User: Which surface does this nanobody cover on its target, a metallopeptidase family protein from Bacillota?

Target: MGNLNEKYTIDDVHDMLEEIADTIPDVLFEDLQGGIVLIESAKMHPKSINNNLYINGEYVRNNMYNLIRIYYGSIIKTKGHLPRQQFKDKLEEVLIHEFRHHIEFKCNDFSLIKEDKEYIKKYLERYGK

Starting nanobody: EVQLVESGGGLVEAGGSLRLSCVASGLPSRIRRLAWFRQVPGQEREFVSHIQLSGGGTYYADSVKGRFTISRDNAKNAMYLQMNELKPDDTAVYYCAALSAITINRGGNIELLFWGQGTQVTVSS

The two are predicted to dock like this:
């Protein structure tokens, strides 16, 4: 993907995420077998109306492994205009949100999953028919 | 400097076994995983397996699960890949890799921070 016109390239975002990850205790990476993957493409939410609801990150669970996906394409479209520190703060917010899912899954706590559902509900209410 | 040196590749009959070794030195503190990747000429590199430096957790690509086992010897700064029930489709150059906390998927290709030189594995039918 050509990113010479973007304020932050995927490599810039990778470097920022590495700095953020260095602040996370190693114990929180336990049972995160698939690790963290920064994906070049954007991901649209299945319930998006007018192509304006992006997924910035997701926590994937299955019988075999757990992983976090971070979508560069989505984050650049939604946050790419911000000054560097504000942009990095938003990256951290996205990553920590997915880590909360990982921790809650390990502890059988589903509270963050409910918060995601309520966010989508609010979004759809704005764009009712 | 980071150095990753693979050994143990070779020619083996289908159904056979090989054990690959990777000796690592100079790893920065941010390295969180050691991994094996493989590449067939003209194709993209394919993830095979990794092991977490903290906690020792392992992960395998579906294509090798049950046949390959990754392990680590901290005293020797070495990582191993035991490859059993080898198939002709396993023929590739196998690379040792050292990965930071985040990898990059660029159009389906997995990009890593540090690579070894690679060792050839050839499985004859």
């Amino acid at each position: 993907m050509g990113n010479l016109n973007e304020k932050y390239t995927i490599d810039d975002v990778h470097d920022m995420l590495e700095e953020i990850a260095d602040t996370i205790p190693d114990v929180l990476f336990e049972d995160l077998q698939g690790g963290i993957v920064l994906i070049e493409s954007a991901k649209m939410h299945p319930k998006s109306i007018n192509n304006n609801l992006y997924i910035n990150g997701e926590y994937v669970r299955n019988n075999m492994y757990n992983l976090i996906r971070i979508y560069y394409g989505s984050i650049i479209k939604t946050k790419g205009h911000l000054p560097r520190q504000q942009f990095k703060d938003k990256l951290e917010e996205v990553l920590i949100h997915e880590f909360r899912h990982h921790i809650e899954f390990k502890c059988n706590d589903f509270s963050l999953i409910k918060e995601d559902k309520e966010y989508i509900k609010k979004y759809l209410e704005r764009y009712g028919k | 400097e980071v150095q990753l040196v693979e050994s143990g590749g070779g020619l083996v009959e289908a159904g056979g076994s090989l054990r690959l070794s990777c000796v690592a030195s100079g790893l920065p503190s941010r390295i969180r995983r050691l991994a094996w990747f493989r590449q067939v000429p003209g194709q993209e590199r394919e993830f095979v397996s990794h092991i977490q430096l903290s906690g020792g957790g392992t992960y395998y690509a579906d294509s090798v699960k049950g046949r390959f086992t990754i392990s680590r010897d901290n005293a020797k700064n070495a990582m191993y890949l035991q490859m059993n029930e080898l198939k002709p489709d396993d023929t590739a150059v196998y690379y040792c890799a050292a990965l930071s906390a985040i990898t990059i998927n660029r159009g389906g290709n997995i990009e890593l921070l540090f690579w070894g030189q690679g060792t050839q594995v050839t499985v004859s039918s």

Expert: It covers a helix and a neighboring strand. Numbering each chain sequentially, binder CDR3 residues 102 to 107 lie against target helix residues I10, D11, H14, L17 and E18 and pair backbones with the stretch from I36 to E40. All structures and outcomes here are model predictions, and experiments might disagree.

User: What do I102->V and L112->R do together in CDR3? Binder I102 rests against target H14, L17, E18 and I36, while L112 has no stable contact.

Expert: Predicted binding is improved, making this the incumbent. V102 keeps those contacts, including backbone hydrogen bonds to H14 and E18. R112 gains a salt bridge to target D11 and touches H14. Pairing with the acidic helix may help, though this trial cannot separate the replacements.

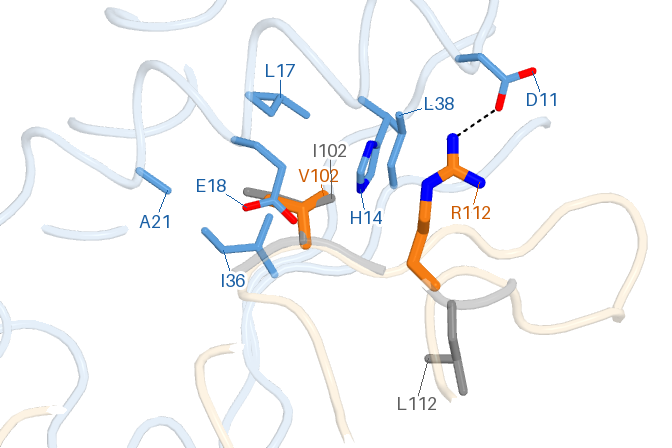
I102->V and L112->R near target D11, H14, L17 and E18, with old side chains gray, new ones orange and target residues blue. Throughout, dashed lines are the polar contacts of just the one model drawn; the text follows the consensus of the predictions, so the two can differ.

User: And T103->L? The binder's threonine pairs its backbone with target I36 and L38.

Expert: The replacement improves predicted binding and is kept. The pairing persists, and binder A101 gains a backbone hydrogen bond to target E18. Leucine may suit this hydrophobic strand, but it shows no new contact of its own here.

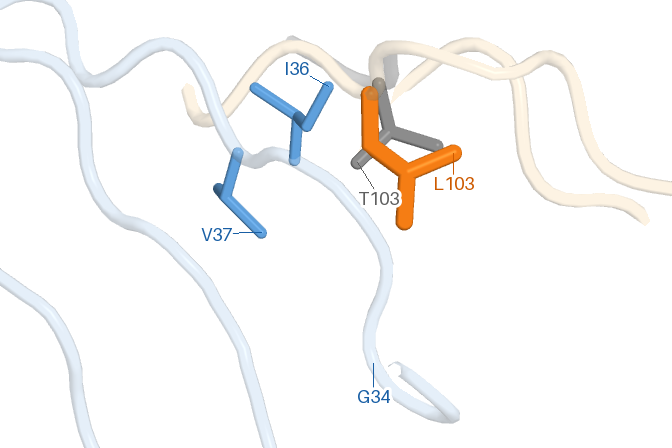
T103->L beside target G34, I36 and V37.

User: What about Y59->W in CDR2, where the tyrosine lies against target E30, D31 and Q33?

Expert: Predicted binding is essentially unchanged, so Y59 stays. Tryptophan meets the same residues, and its larger ring apparently adds nothing useful.

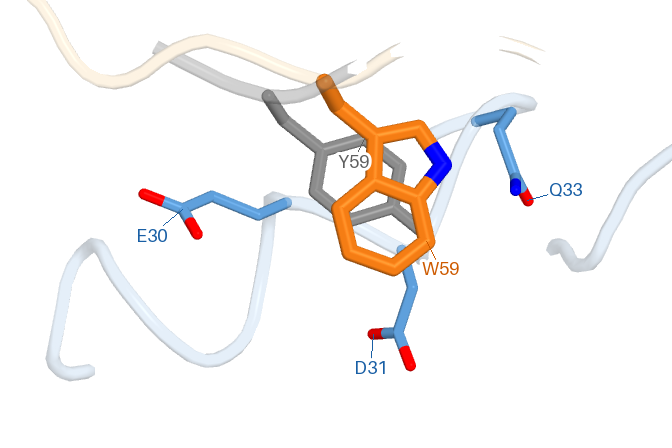
Y59->W with target E30, D31 and Q33.

User: Binder I104 nestles against target I10 and H14. How does I104->Y fare?

Expert: Predicted binding is sharply reduced, and the incumbent stands. Tyrosine adds contact with target L38 and a hydrogen bond to D11, but binder N105 and G107 lose their backbone bonds to E40. The ring probably pushes the loop out of position.

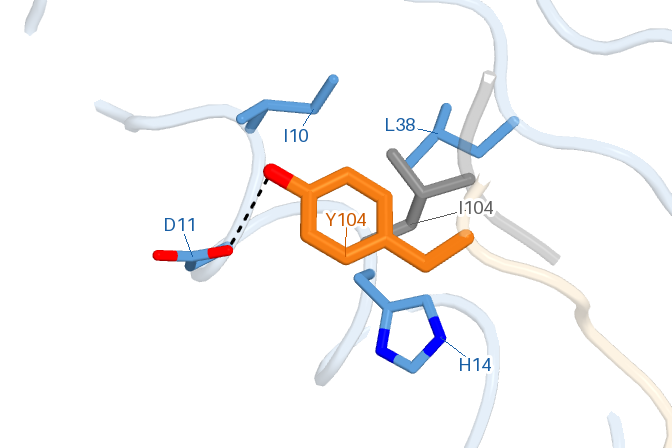
I104->Y among target I10, D11, H14 and L38.

User: Suppose V102->I restores the original residue against target H14, L17, E18 and I36?

Expert: With predicted binding about the same, valine remains. Isoleucine makes the same contacts, although binder A101 loses a backbone bond to target I36. Either side chain seems to fit, which suggests R112 supplied the earlier gain.

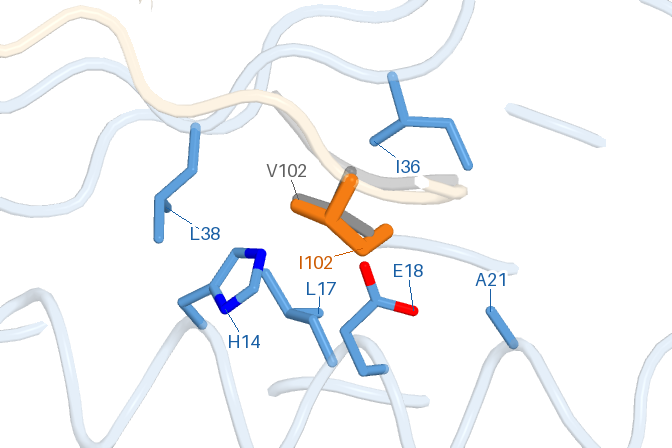
V102->I facing target H14, L17, E18 and I36.

User: How about R30->K with V102->H? Binder R30, in CDR1, touches target E18, and V102 sits between helix and strand.

Expert: The pair greatly reduces predicted binding and is dropped. No reliable bound arrangement emerges, so there are no contacts to interpret. A polar ring may fit poorly near target L17 and I36, but the lysine could also contribute.

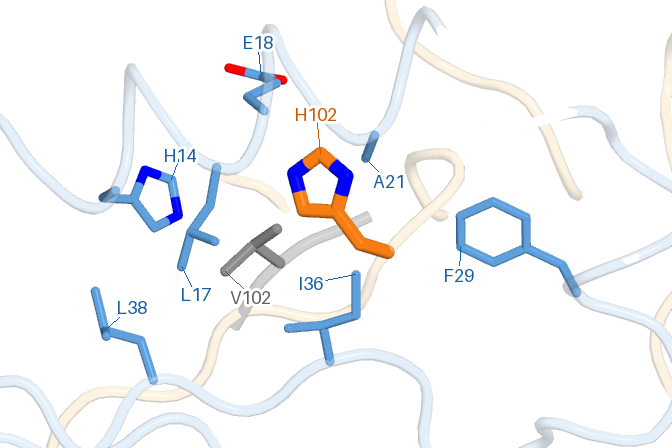
V102->H near target H14, L17, E18 and I36.

User: What follows from Y59->F and N105->F? Binder Y59 touches target E30, D31 and Q33, while N105 touches I39 and pairs its backbone with L38 and E40.

Expert: Predicted binding is improved, and both join the incumbent. Each phenylalanine keeps its predecessor's contacts, and binder R106 now leans on target E40. A nonpolar ring plausibly suits I39 better than an amide does, but neither replacement can be credited alone.

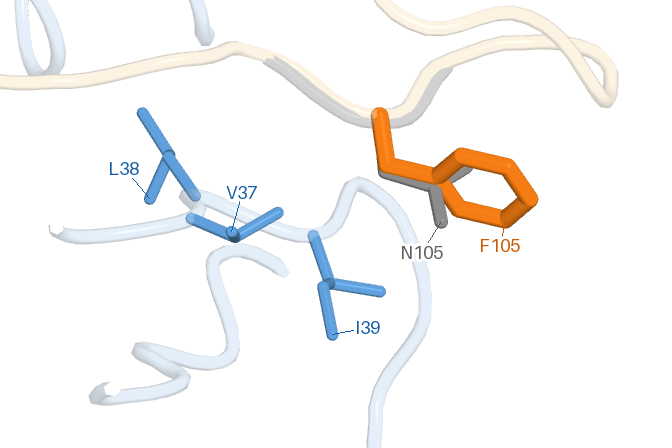
N105->F alongside target V37, L38 and I39.

User: In this incumbent, binder L103 touches target V37 besides pairing with the strand. What does L103->Y do?

Expert: Predicted binding is much reduced, so leucine stays. Tyrosine keeps the pairing, touches I36 and V37, and hydrogen-bonds to the backbone of target G34. Contacts shift elsewhere, with binder Q52 losing its bond to target D26 and F47 leaving Q33. The bulky ring may alter how the whole nanobody sits.

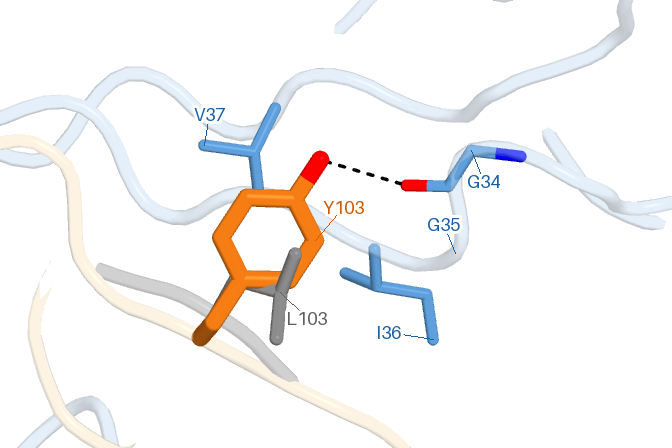
L103->Y next to target G34, G35, I36 and V37.

User: And G107->R, where the binder's glycine bonds to target E40 through its backbone?

Expert: This trial gives reduced predicted binding and is set aside. Arginine retains that bond but forms no salt bridge, and binder Q52 loses its bond to target D26. Glycine's flexibility may suit this part of the loop.

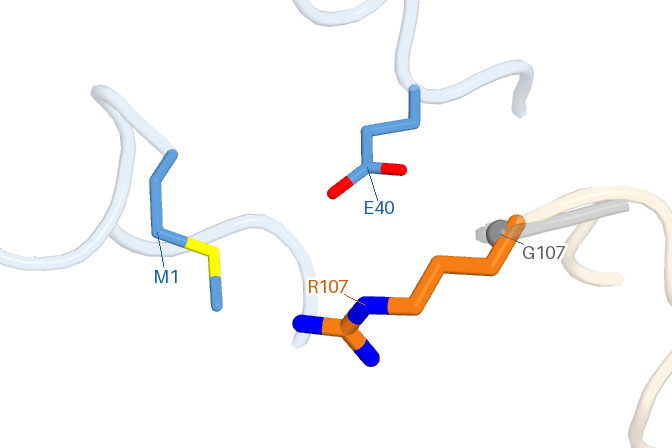
G107->R with target M1 and E40.

User: Binder R30 touches target E18 and forms a salt bridge with D22. R106 forms one with D11 and touches I10 and E40. What happens with R30->Y and R106->M?

Expert: Predicted binding is reduced, and both arginines stay. Y30 only grazes E18, while M106 still touches I10 and E40. Both salt bridges vanish, as do hydrogen bonds from binder R32, R33 and Q52. Removing positive charge from an acidic interface is a likely cause, though each replacement's share is unknown.

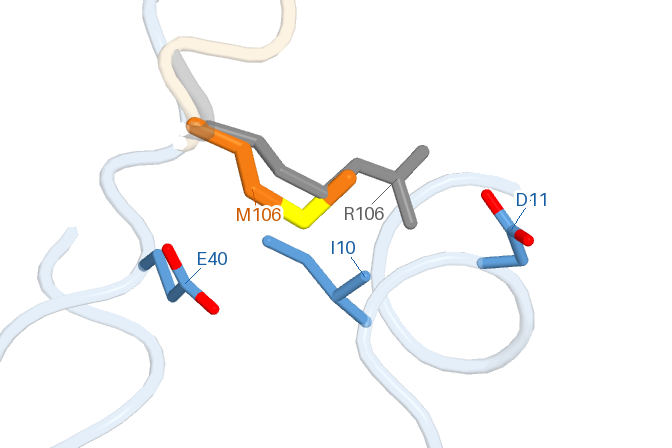
R106->M near target I10, D11 and E40.

User: What about Q52->K in CDR2? The glutamine touches target D26 and hydrogen-bonds to its backbone.

Expert: The replacement reduces predicted binding and is not kept. Lysine preserves the bond and adds a salt bridge to D26, but binder R32 loses its bond to target A21, and F59 leaves D31. The charge pair seemingly fails to offset the disturbance around it.

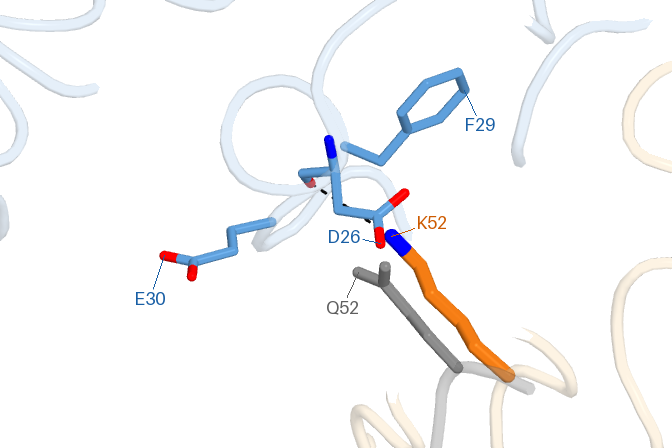
Q52->K beside target D26, F29 and E30.

User: How do F59->Y and L103->I fare? Binder F59 contacts target E30, D31 and Q33, and L103 lies along the strand by V37.

Expert: Predicted binding is reduced, leaving the incumbent in place. Y59 lacks the Q33 contact, while I103 keeps leucine's contacts. These small differences do not clearly explain the result or identify the responsible replacement.

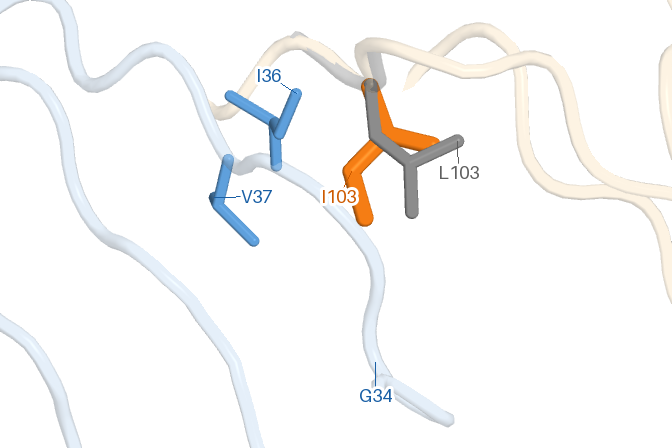
L103->I by target G34, I36 and V37.

User: And L103->G with R112->M? Binder L103 touches target V37, while R112 touches H14 and forms a salt bridge with D11.

Expert: Together they strongly reduce predicted binding, and neither is kept. Glycine retains the backbone pairing but loses V37, and methionine holds no lasting contact. Binder R32, R33 and E46 also lose contacts. A floppier strand and the missing salt bridge could both matter.

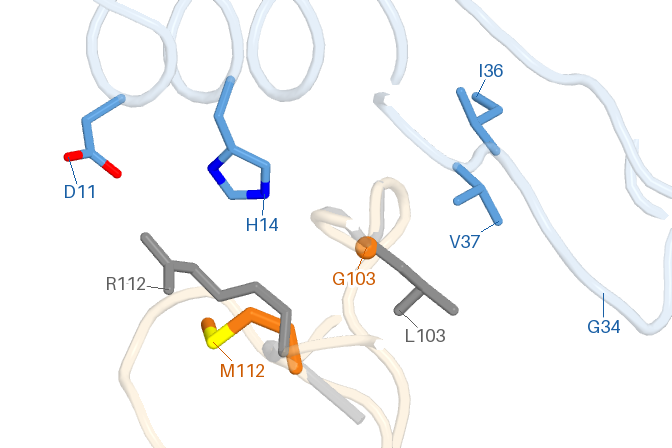
L103->G and R112->M with target D11, H14, I36 and V37.

User: What does I104->W do to the binder's contact with target I10 and H14?

Expert: Predicted binding is heavily reduced, so isoleucine stays. Tryptophan touches I10 and D11 but leaves H14, and binder F105 loses its backbone bond to target L38. As with tyrosine, a large ring here appears to disrupt the strand pairing.

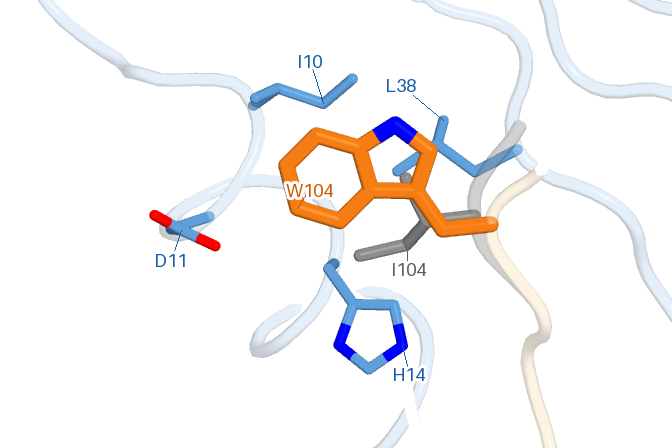
I104->W among target I10, D11, H14 and L38.

User: And Q52->I, replacing the binder glutamine that touches target D26 and bonds to its backbone?

Expert: Predicted binding is improved, and this becomes the incumbent. Isoleucine gives up that bond but nestles against target D26, F29 and E30. New hydrogen bonds join binder R32 to target I24, H50 to E30, and G55 to D26. A compact hydrophobic side chain probably fits beside F29 better than glutamine or lysine, letting its neighbors settle.

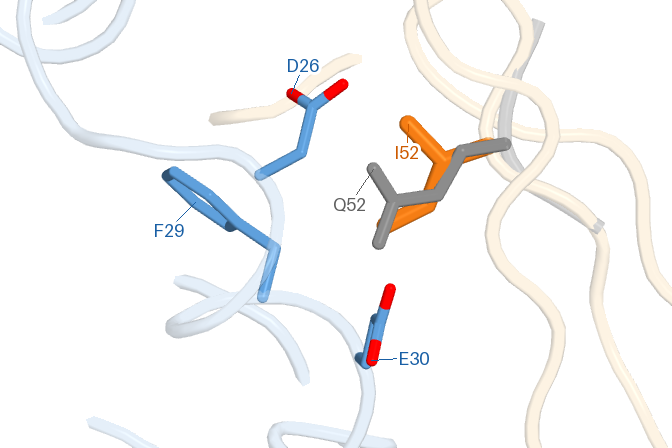
Q52->I against target D26, F29 and E30.

User: Which design is best overall, and what does this target want from a binder?

Expert: The best carries Q52->I, Y59->F, I102->V, T103->L, N105->F and L112->R, and its predicted binding is greatly improved over the start.

Final nanobody: EVQLVESGGGLVEAGGSLRLSCVASGLPSRIRRLAWFRQVPGQEREFVSHIILSGGGTFYADSVKGRFTISRDNAKNAMYLQMNELKPDDTAVYYCAALSAVLIFRGGNIERLFWGQGTQVTVSS

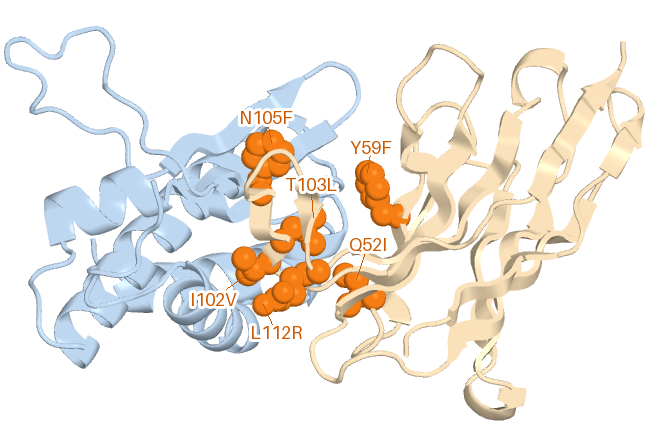
The whole final complex, with the target pale blue, the binder pale orange and side chains that differ from the start as orange spheres.

The predictions favor a CDR3 that pairs its backbone with target I36, L38 and E40. Along it, they favor valine or isoleucine at binder position 102, leucine at 103, isoleucine at 104 and glycine at 107. Arginines at 106 and 112 complement target D11, and R30 is retained by the acidic helix. In CDR2, isoleucine at 52 suits the patch around target F29. Phenylalanines at 59 and 105 are favored as a pair.

The predictions argue against large aromatic rings at 103 and 104, lysine at 52 and arginine at 107. Histidine at 102, glycine or isoleucine at 103, and removal of the interface arginines are also suspect, though seen only in combinations. An added hydrogen bond or salt bridge seems of little value when it unsettles the contacts already there.